# Designing a nanobody against an RNA recognition motif

The target is an RNA recognition motif from Oceanospirillales, a type of domain known for binding RNA.

Target sequence: MNIILAGFTSDVTEAELRELLSRYAEVDELEIIPGDLPEQTVAILTVEASNAEAHWVSRRLTGLYWHGHSLRAYVSLF

The binder is a nanobody of 113 residues, numbered sequentially rather than by an antibody scheme.

Starting design: DVQLQASGGGSVQAGGSLRLSCVASQNISSFYAIGWYRQVPGSQRERVALIYGSNLIYAGSVEGRFTISRDNAKNSIYLQMNNLKPEDSAVYYCRAYKRDSYWGQGTQVTVSS

This is the structural model for those sequences.
């Protein structure tokens, strides 16, 4: 299952993200996708999870205030 | 199930060009991201080029030399590789993103000095 994480900026490292995410899920793969602007950066999280578990993780991450960022997360419907 | 068929690899001399193709079993507009990754033996797979929504993302090592493109009518993406260098030698994979991620079979690119 893929979860798309947004709301952080390009100064955030993979190590910082993995440290945060370890509290919520076992992440098999994390890929940071840059945008044209620093605030358009996203991460694609690959998790070994059911649809329900992935949505639960997404709900817990959405609105979380972390390192000065208000995070958003969602499961791709496609 | 999503199937991706990569092709177009081969051997070329340094400075040469190759064009990779990846044909998808589904409409490529159904993927929110699709692109090319490469791997040399003993290393992690690295992103080469990605179409993410309307954005084109390139690895710094290939920027200006490689161009990713799409053809929705043929359900295909392409990687035009110009001015190839020996360090571009790798197995190239296409990857598509939906609810899950999908990998194509690799195609070998070998650049001789």
């Amino acid at each position: 299952m893929n979860i798309i994480l947004a709301g952080f900026t390009s100064d955030v490292t993979e190590a910082e993200l993995r440290e945060l995410l370890s509290r919520y899920a076992e992440v098999d793969e994390l890929e940071i996708i840059p945008g044209d602007l620093p605030e358009q950066t996203v991460a694609i999280l690959t998790v070994e999870a059911s649809n329900a578990e992935a949505h639960w993780v997404s709900r817990r991450l959405t609105g979380l205030y972390w390192h000065g960022h208000s995070l958003r997360a969602y499961v791709s419907l496609f | 199930d999503v199937q991706l068929q990569a092709s177009g690899g081969g051997s070329v001399q340094a400075g040469g060009s190759l064009r990779l193709s990846c044909v998808a079993s589904q409409n490529i507009s159904s993927f929110y991201a699709i692109g090319w990754y490469r791997q040399v033996p003993g290393s992690q797979r690295e992103r080469v080029a990605l179409i993410y929504g309307s954005n084109l993302i390139y690895a710094g090592s290939v920027e200006g030399r490689f161009t990713i493109s799409r053809d929705n009518a043929k359900n295909s993406i392409y990687l035009q590789m110009n001015n190839l260098k020996p360090e571009d030698s790798a197995v190239y994979y296409c990857r598509a993103y939906k609810r899950d991620s999908y990998w194509g079979q690799g195609t070998q690119v070998t650049v001789s000095s």

The site spans the target's β-sheet, where acidic Glu29 and Glu31 lie near hydrophobic Ile4, Ile33, Val42 and Ile44. It extends to the Pro34 loop and both ends of the chain. Every structure here, and every gain, loss or tie, is computed rather than measured.

## CDR1 and CDR3 across the sheet

Problem: Binder Ser30 grazes target Phe78, and Arg95 forms salt bridges with target Glu29 and Glu31. With Ser30 to Asn and Arg95 to Lys, is the design better, worse or tied?

Solution: A predicted tie, so neither replacement is kept. Asn30 still only grazes Phe78, and Lys95 bridges Glu29 alone. Retaining the positive charge may be enough here.

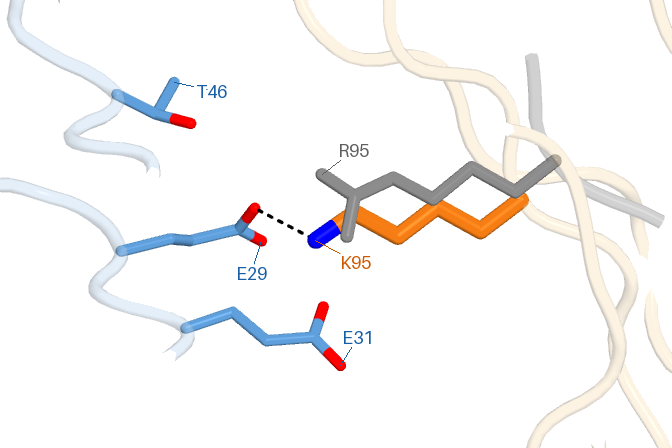
Arg95 to Lys near target Glu29, Glu31 and Thr46, with the old side chain gray, the new one orange and target residues blue. Dashes in these pictures mark polar contacts in a single prediction; the text goes by what most predictions agree on, which may be fewer bonds.

Problem: Binder Tyr32 rests against target Ile4 and Ser76, and Arg95 bridges both glutamates. Lys98 touches target Phe78 and bonds through its backbone to target Asn2. Would Tyr32 to Ile, Arg95 to Lys and Lys98 to Leu disrupt binding?

Solution: No, predicted binding improves, and all three are carried forward. Ile32 keeps the tyrosine's partners, Lys95 bridges Glu29, and Leu98 keeps only the backbone bond. Branched isoleucine may suit the hydrophobic sheet, though no replacement can be credited alone.

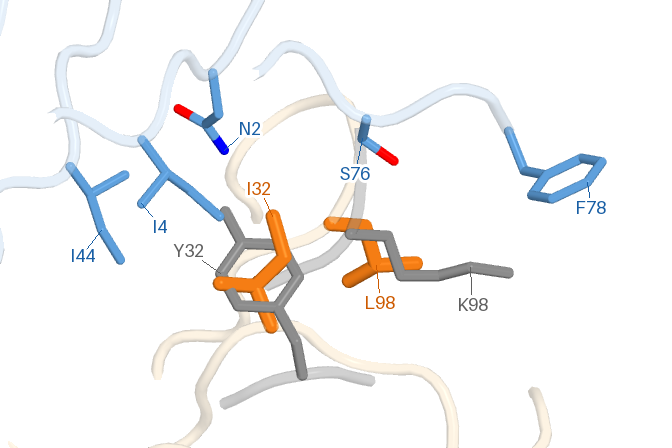
Tyr32 to Ile and Lys98 to Leu near target Asn2, Ile4, Ile44, Ser76 and Phe78.

Problem: Binder Ser30 now lacks a steady contact, and Ser101 hydrogen-bonds to target Asn2. How does Ser30 to Asn with Ser101 to Thr compare with the best design so far?

Solution: It is predicted to do better, and both are kept. Asn30 settles against target Phe78, Thr101 retains the bond, and Lys95 also reaches target Glu31. Threonine's extra methyl may help hold its hydroxyl in position.

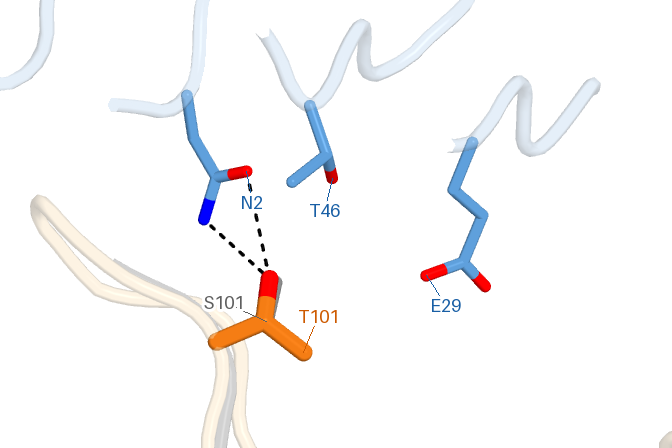
Ser101 to Thr near target Asn2, Glu29 and Thr46.

Problem: Binder Ile32 contacts target Ile4, Ile44 and Ser76. Tyr97 lies against target Ile44 and Glu31 and hydrogen-bonds to both glutamates. Is Ile32 to Thr with Tyr97 to Asn worth making for tighter binding?

Solution: No, it is predicted to be far worse and is dropped. The model finds no reliable placement on the target. Both new residues are small and polar, and probably cover Ile44 poorly.

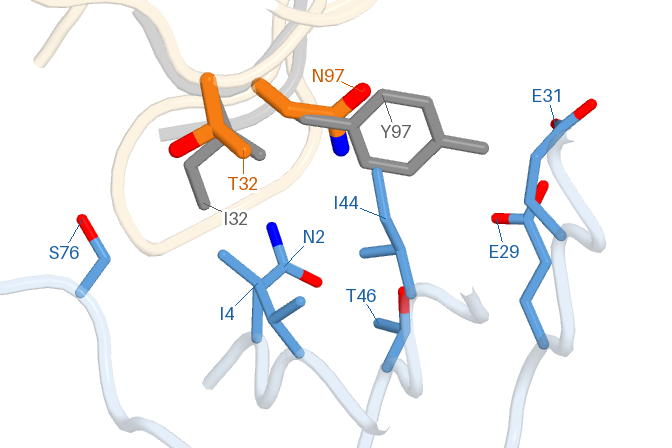
Tyr97 to Asn and Ile32 to Thr, laid onto the earlier pose near target Ile4, Glu29, Glu31 and Ile44.

## CDR2, CDR3 and the edges of the site

Problem: Binder Ile57 touches target Ile33 and Pro34, and Thr101 bonds to target Asn2. True or false: Ile57 to Val with Thr101 to Ile loosens binding.

Solution: True, as predicted, so the pair is set aside. The shorter Val57 reaches only Pro34. Ile101 meets target Glu29 and Thr46 but has no hydroxyl for Asn2. Either loss could matter.

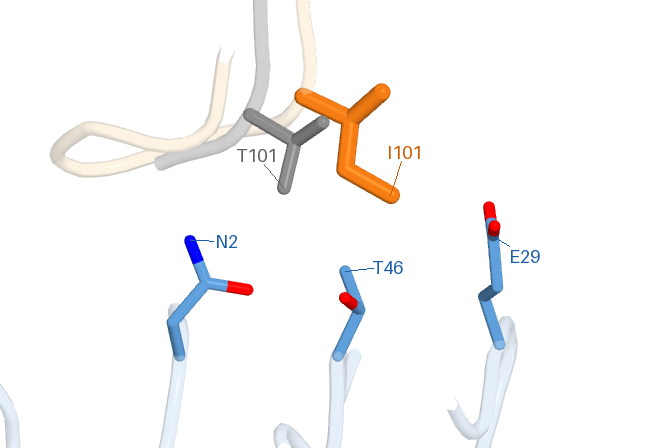
Thr101 to Ile near target Asn2, Glu29 and Thr46.

Problem: Binder Leu50 leans on target Ile33, and Thr101 bonds to target Asn2. Is Leu50 to Ala with Thr101 to Val bad news for binding?

Solution: Yes, predicted binding suffers greatly, and both are discarded. The binder's position becomes uncertain. Alanine probably leaves a gap beside Ile33, while valine copies threonine's shape without its hydrogen bond.

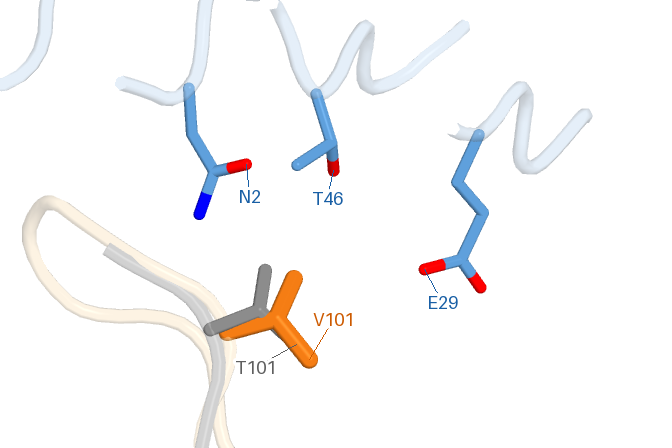
Thr101 to Val, laid onto the earlier pose near target Asn2, Glu29 and Thr46.

Problem: Binder Lys95 bridges target Glu29 and Glu31, and the Leu98 backbone bonds to target Asn2. Is Lys95 to Arg with Leu98 to Lys better, worse or tied?

Solution: Worse in the prediction, so Lys95 and Leu98 stay. These interactions all survive, and Lys98 even touches target Phe78, so the contacts do not explain the decline.

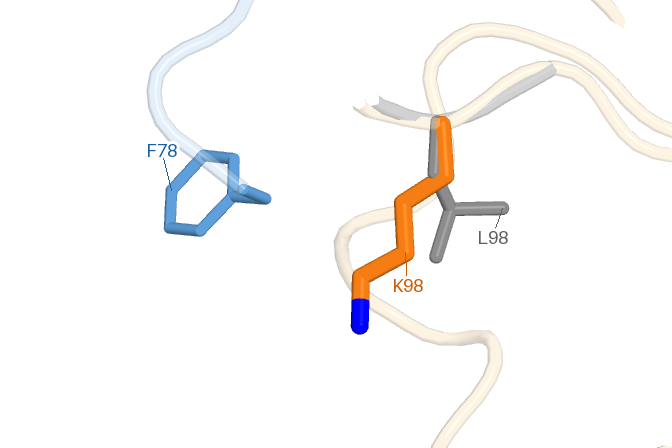
Leu98 to Lys beside target Phe78.

Problem: Binder Asn30 rests on target Phe78, while Gly53 has no steady partner. Would Asn30 to Ser with Gly53 to Lys disrupt binding?

Solution: Yes, predicted binding weakens, and neither is kept. Ser30 only brushes Phe78, and Lys53 finds no lasting contact. The reduced contact may contribute, as may losing glycine's backbone freedom in CDR2.

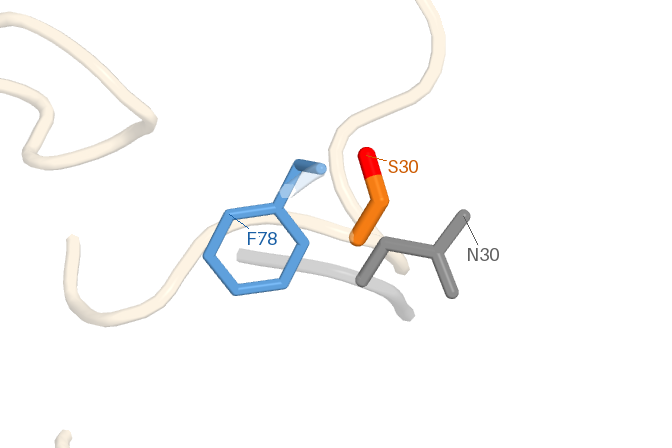
Asn30 to Ser beside target Phe78.

Problem: Binder Ile32 contacts target Ile4, Ile44 and Ser76, and Thr101 bonds to target Asn2. How does Ile32 to Val with Thr101 to Asn compare with the best design so far?

Solution: It is predicted to fall far short and is dropped. Asn101 bonds to target Asn2 and Thr46, but Val32 hardly reaches its partners, and binder Asp100 loses a backbone bond to Asn2. Valine may be too short for this patch.

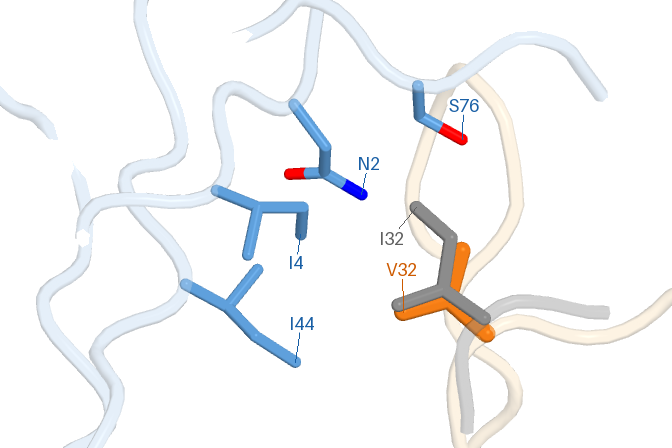
Ile32 to Val near target Asn2, Ile4, Ile44 and Ser76.

## CDR3 and CDR1 at the target's chain ends

Problem: Binder Arg99 lies along target Met1 and bonds to the backbones of target Asn2, Leu77 and Phe78. Ile57 touches target Ile33 and Pro34, and Thr101 bonds to Asn2. Is a design with Ile57 to Val, Arg99 to His and Thr101 to Ile worth making?

Solution: No, it is expected to bind worse and is set aside. His99 merely touches Phe78, Val57 loses Ile33, and Ile101 trades Asn2 for target Glu29 and Thr46. The last two already fared worse together, so histidine's share is unclear.

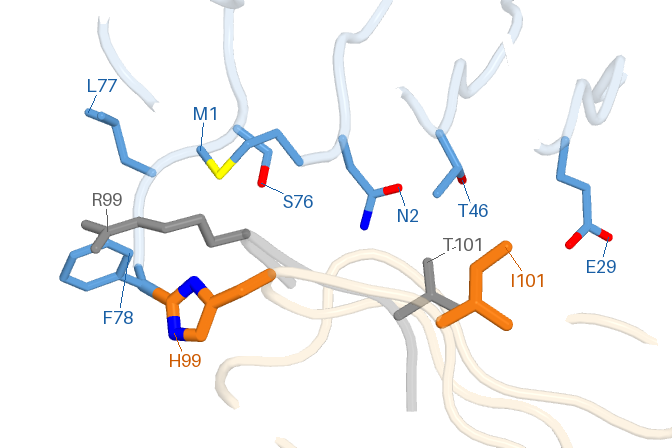
Arg99 to His and Thr101 to Ile near target Met1, Asn2, Glu29, Thr46 and Phe78.

Problem: Binder Asn30 touches target Phe78, Leu50 touches target Ile33, and Tyr97 engages target Ile44 and both glutamates. True or false: Asn30 to Leu, Leu50 to Ala and Tyr97 to His together loosen binding.

Solution: True, by a large predicted margin, and none is kept. No dependable arrangement emerges. Shrinking the side chains at 50 and 97 plausibly leaves the sheet poorly covered.

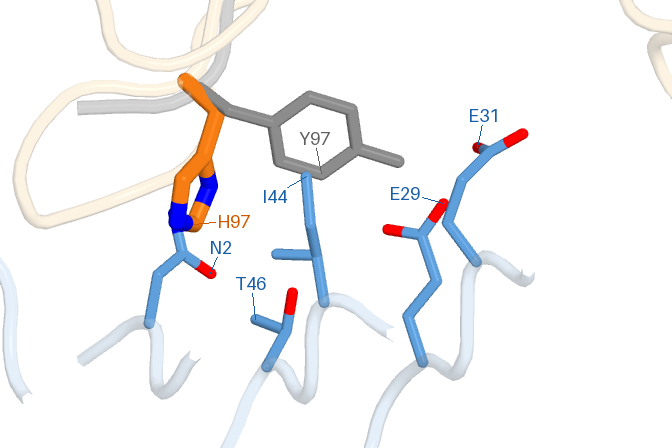
Tyr97 to His, laid onto the earlier pose near target Glu29, Glu31 and Ile44.

Problem: Binder Asn30 touches target Phe78, Ile57 touches target Ile33 and Pro34, and Arg99 links the target's two ends. Are Asn30 to Phe, Ile57 to Leu and Arg99 to Met bad news?

Solution: Yes, predicted binding falls sharply, and all are discarded. Phe30 and Leu57 keep the same partners. Met99 lies against target Met1, Leu77 and Phe78 and retains the backbone pairing, though not the bond to Leu77. Such similar contacts leave the large drop unexplained.

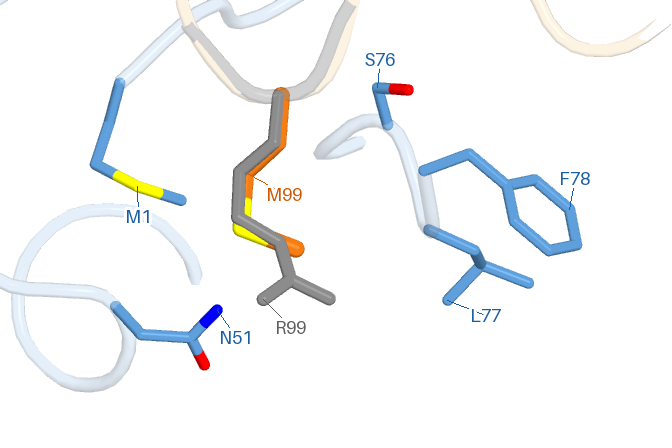
Arg99 to Met near target Met1, Leu77 and Phe78.

Problem: Binder Phe31 has no steady contact, and Ala33 just skims target Ile44. Is Phe31 to Leu with Ala33 to Pro better, worse or tied?

Solution: Better in the prediction, and both are carried forward. Leu31 meets target Leu77, and Pro33 sits against target Ile4 and Ile44. Binder Ile32 moves from Ile4 and Ser76 to Leu77 and Phe78, while Asn30 leaves Phe78. Together the replacements appear to spread CDR1 over more hydrophobic surface, and proline may stiffen the loop.

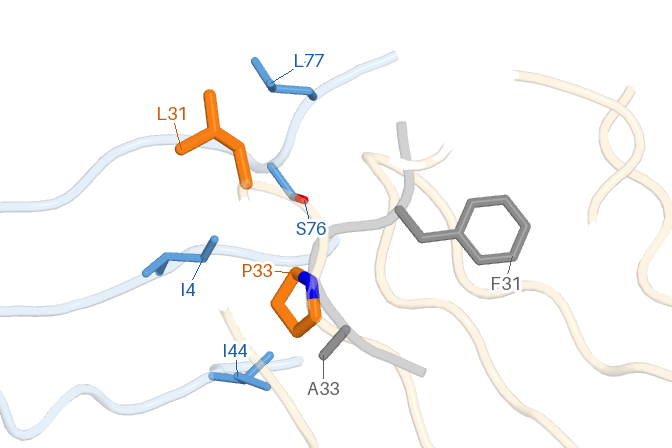
Ala33 to Pro and Phe31 to Leu near target Ile4, Ile44, Ser76 and Leu77.

## CDR2 at the Pro34 loop, and the CDR3 tip

Problem: Binder Leu50 contacts target Glu31 and Ile33, and Ile57 contacts target Ile33 and Pro34. Would Leu50 to Glu with Ile57 to Val disrupt binding?

Solution: Yes, severely in the prediction, and the pair is dropped. The model cannot place the binder with confidence. Glu50 would probably face repulsion from Glu31 and make a poor neighbour for nonpolar Ile33.

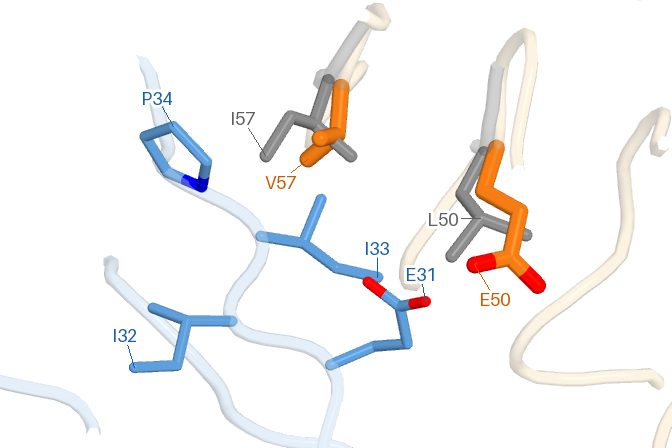
Leu50 to Glu and Ile57 to Val, laid onto the earlier pose near target Glu31, Ile33 and Pro34.

Problem: Binder Asn55 nestles against target Ile33, Pro34 and Gly35, bonding to the backbones of Ile33 and Gln40. Asp100 grazes target Met1 and Asn2. How does Asn55 to Leu with Asp100 to Trp compare with the best design so far?

Solution: It is predicted to underperform and is not kept. Leu55 touches target Val42 and Trp100 touches Met1, but the bonds at 55 vanish, as does binder Leu56's backbone bond to Pro34. The loop's exposed backbone probably favors a polar partner.

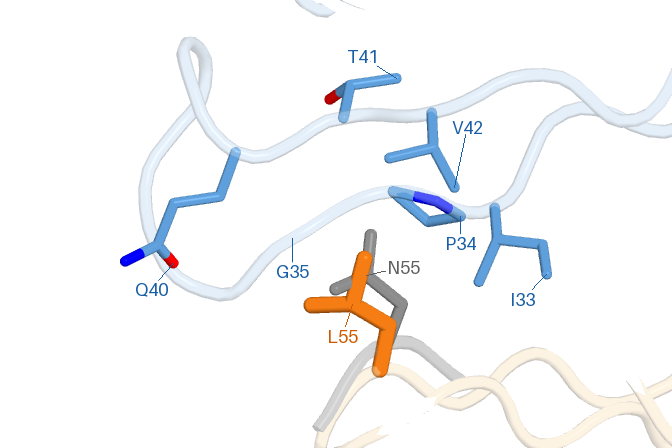
Asn55 to Leu near target Ile33, Pro34, Gly35, Gln40 and Val42.

Problem: Binder Leu50 contacts target Glu31 and Ile33. Arg99 lies against target Met1, Val75 and Phe78 and pairs backbones with Asn2 and Leu77. Is Leu50 to Ile with Arg99 to Ile worth making?

Solution: No, it is expected to bind worse and is set aside. Both isoleucines keep these partners, although binder Asn55 loses target Gly35 and Tyr97 no longer rests against target Glu29. The contacts offer little explanation.

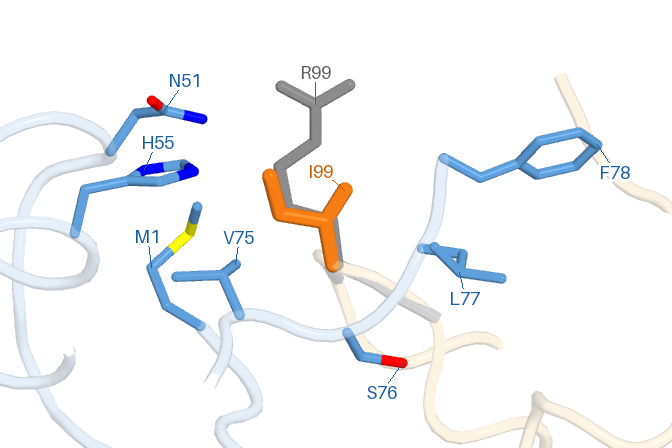
Arg99 to Ile near target Met1, Val75, Leu77 and Phe78.

Problem: Binder Tyr52 covers target Ile4 and Val42 and bonds to target Tyr74. Leu56 pairs backbones with target Pro34, while Leu98 touches target Phe78 and bonds through its backbone to Asn2. True or false: Tyr52 to Arg, Leu56 to Tyr and Leu98 to Ala together loosen binding.

Solution: True, the predicted loss is large, and none is kept. The binder shifts. Arg52 touches target Ile33 and Val42 and bonds to the backbones of Ile33, Pro34 and Gln40. Tyr56 has no steady contact, and Ala98 loses Phe78 while gaining a backbone bond to target Ser76. CDR1 loses contacts with target Leu77 and Ile4, which the new bonds apparently cannot offset.

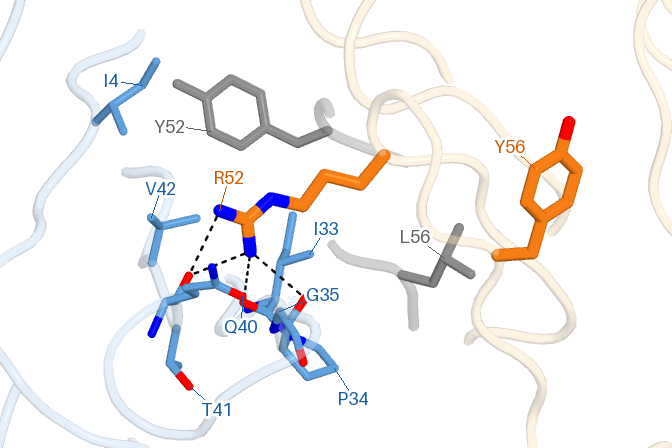
Tyr52 to Arg and Leu56 to Tyr near target Ile4, Ile33, Pro34, Gln40 and Val42.

## What this target wants

The best design overall carries Ser30 to Asn, Phe31 to Leu, Tyr32 to Ile, Ala33 to Pro, Arg95 to Lys, Lys98 to Leu and Ser101 to Thr. It is predicted to be far better than the start, with a confidently modelled interface.

Final design: DVQLQASGGGSVQAGGSLRLSCVASQNISNLIPIGWYRQVPGSQRERVALIYGSNLIYAGSVEGRFTISRDNAKNSIYLQMNNLKPEDSAVYYCKAYLRDTYWGQGTQVTVSS

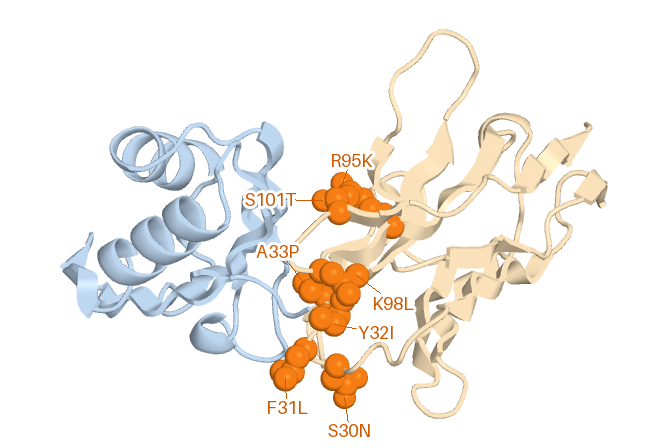
The final complex, with the target pale blue, the binder pale orange and side chains that differ from the start as orange spheres.

Most replacements are tested in groups, so preferences at single positions are inferences. The predictions favor aliphatic Leu31, Ile32 and Pro33 over target Ile4, Ile44, Leu77 and Phe78. In CDR2, they favor Leu50 and Ile57 against target Ile33, with aromatic Tyr52 over target Ile4 and Val42.

Polar partners suit the rest. Binder Lys95, Tyr97, and framework Tyr37 and Arg47 meet the target's glutamates. Asn55 bonds to the target's loop backbone, and the Thr101 hydroxyl bonds to target Asn2. Leu98 and long-chained Arg99 join the target's two ends through backbone bonds and side-chain contact.

The predictions argue against shrinking binder positions 32, 50, 57 or 97, placing an acid near target Glu31, and making 55 or 101 hydrophobic. Even replacements that preserve contacts, as at 99, can accompany weaker predicted binding.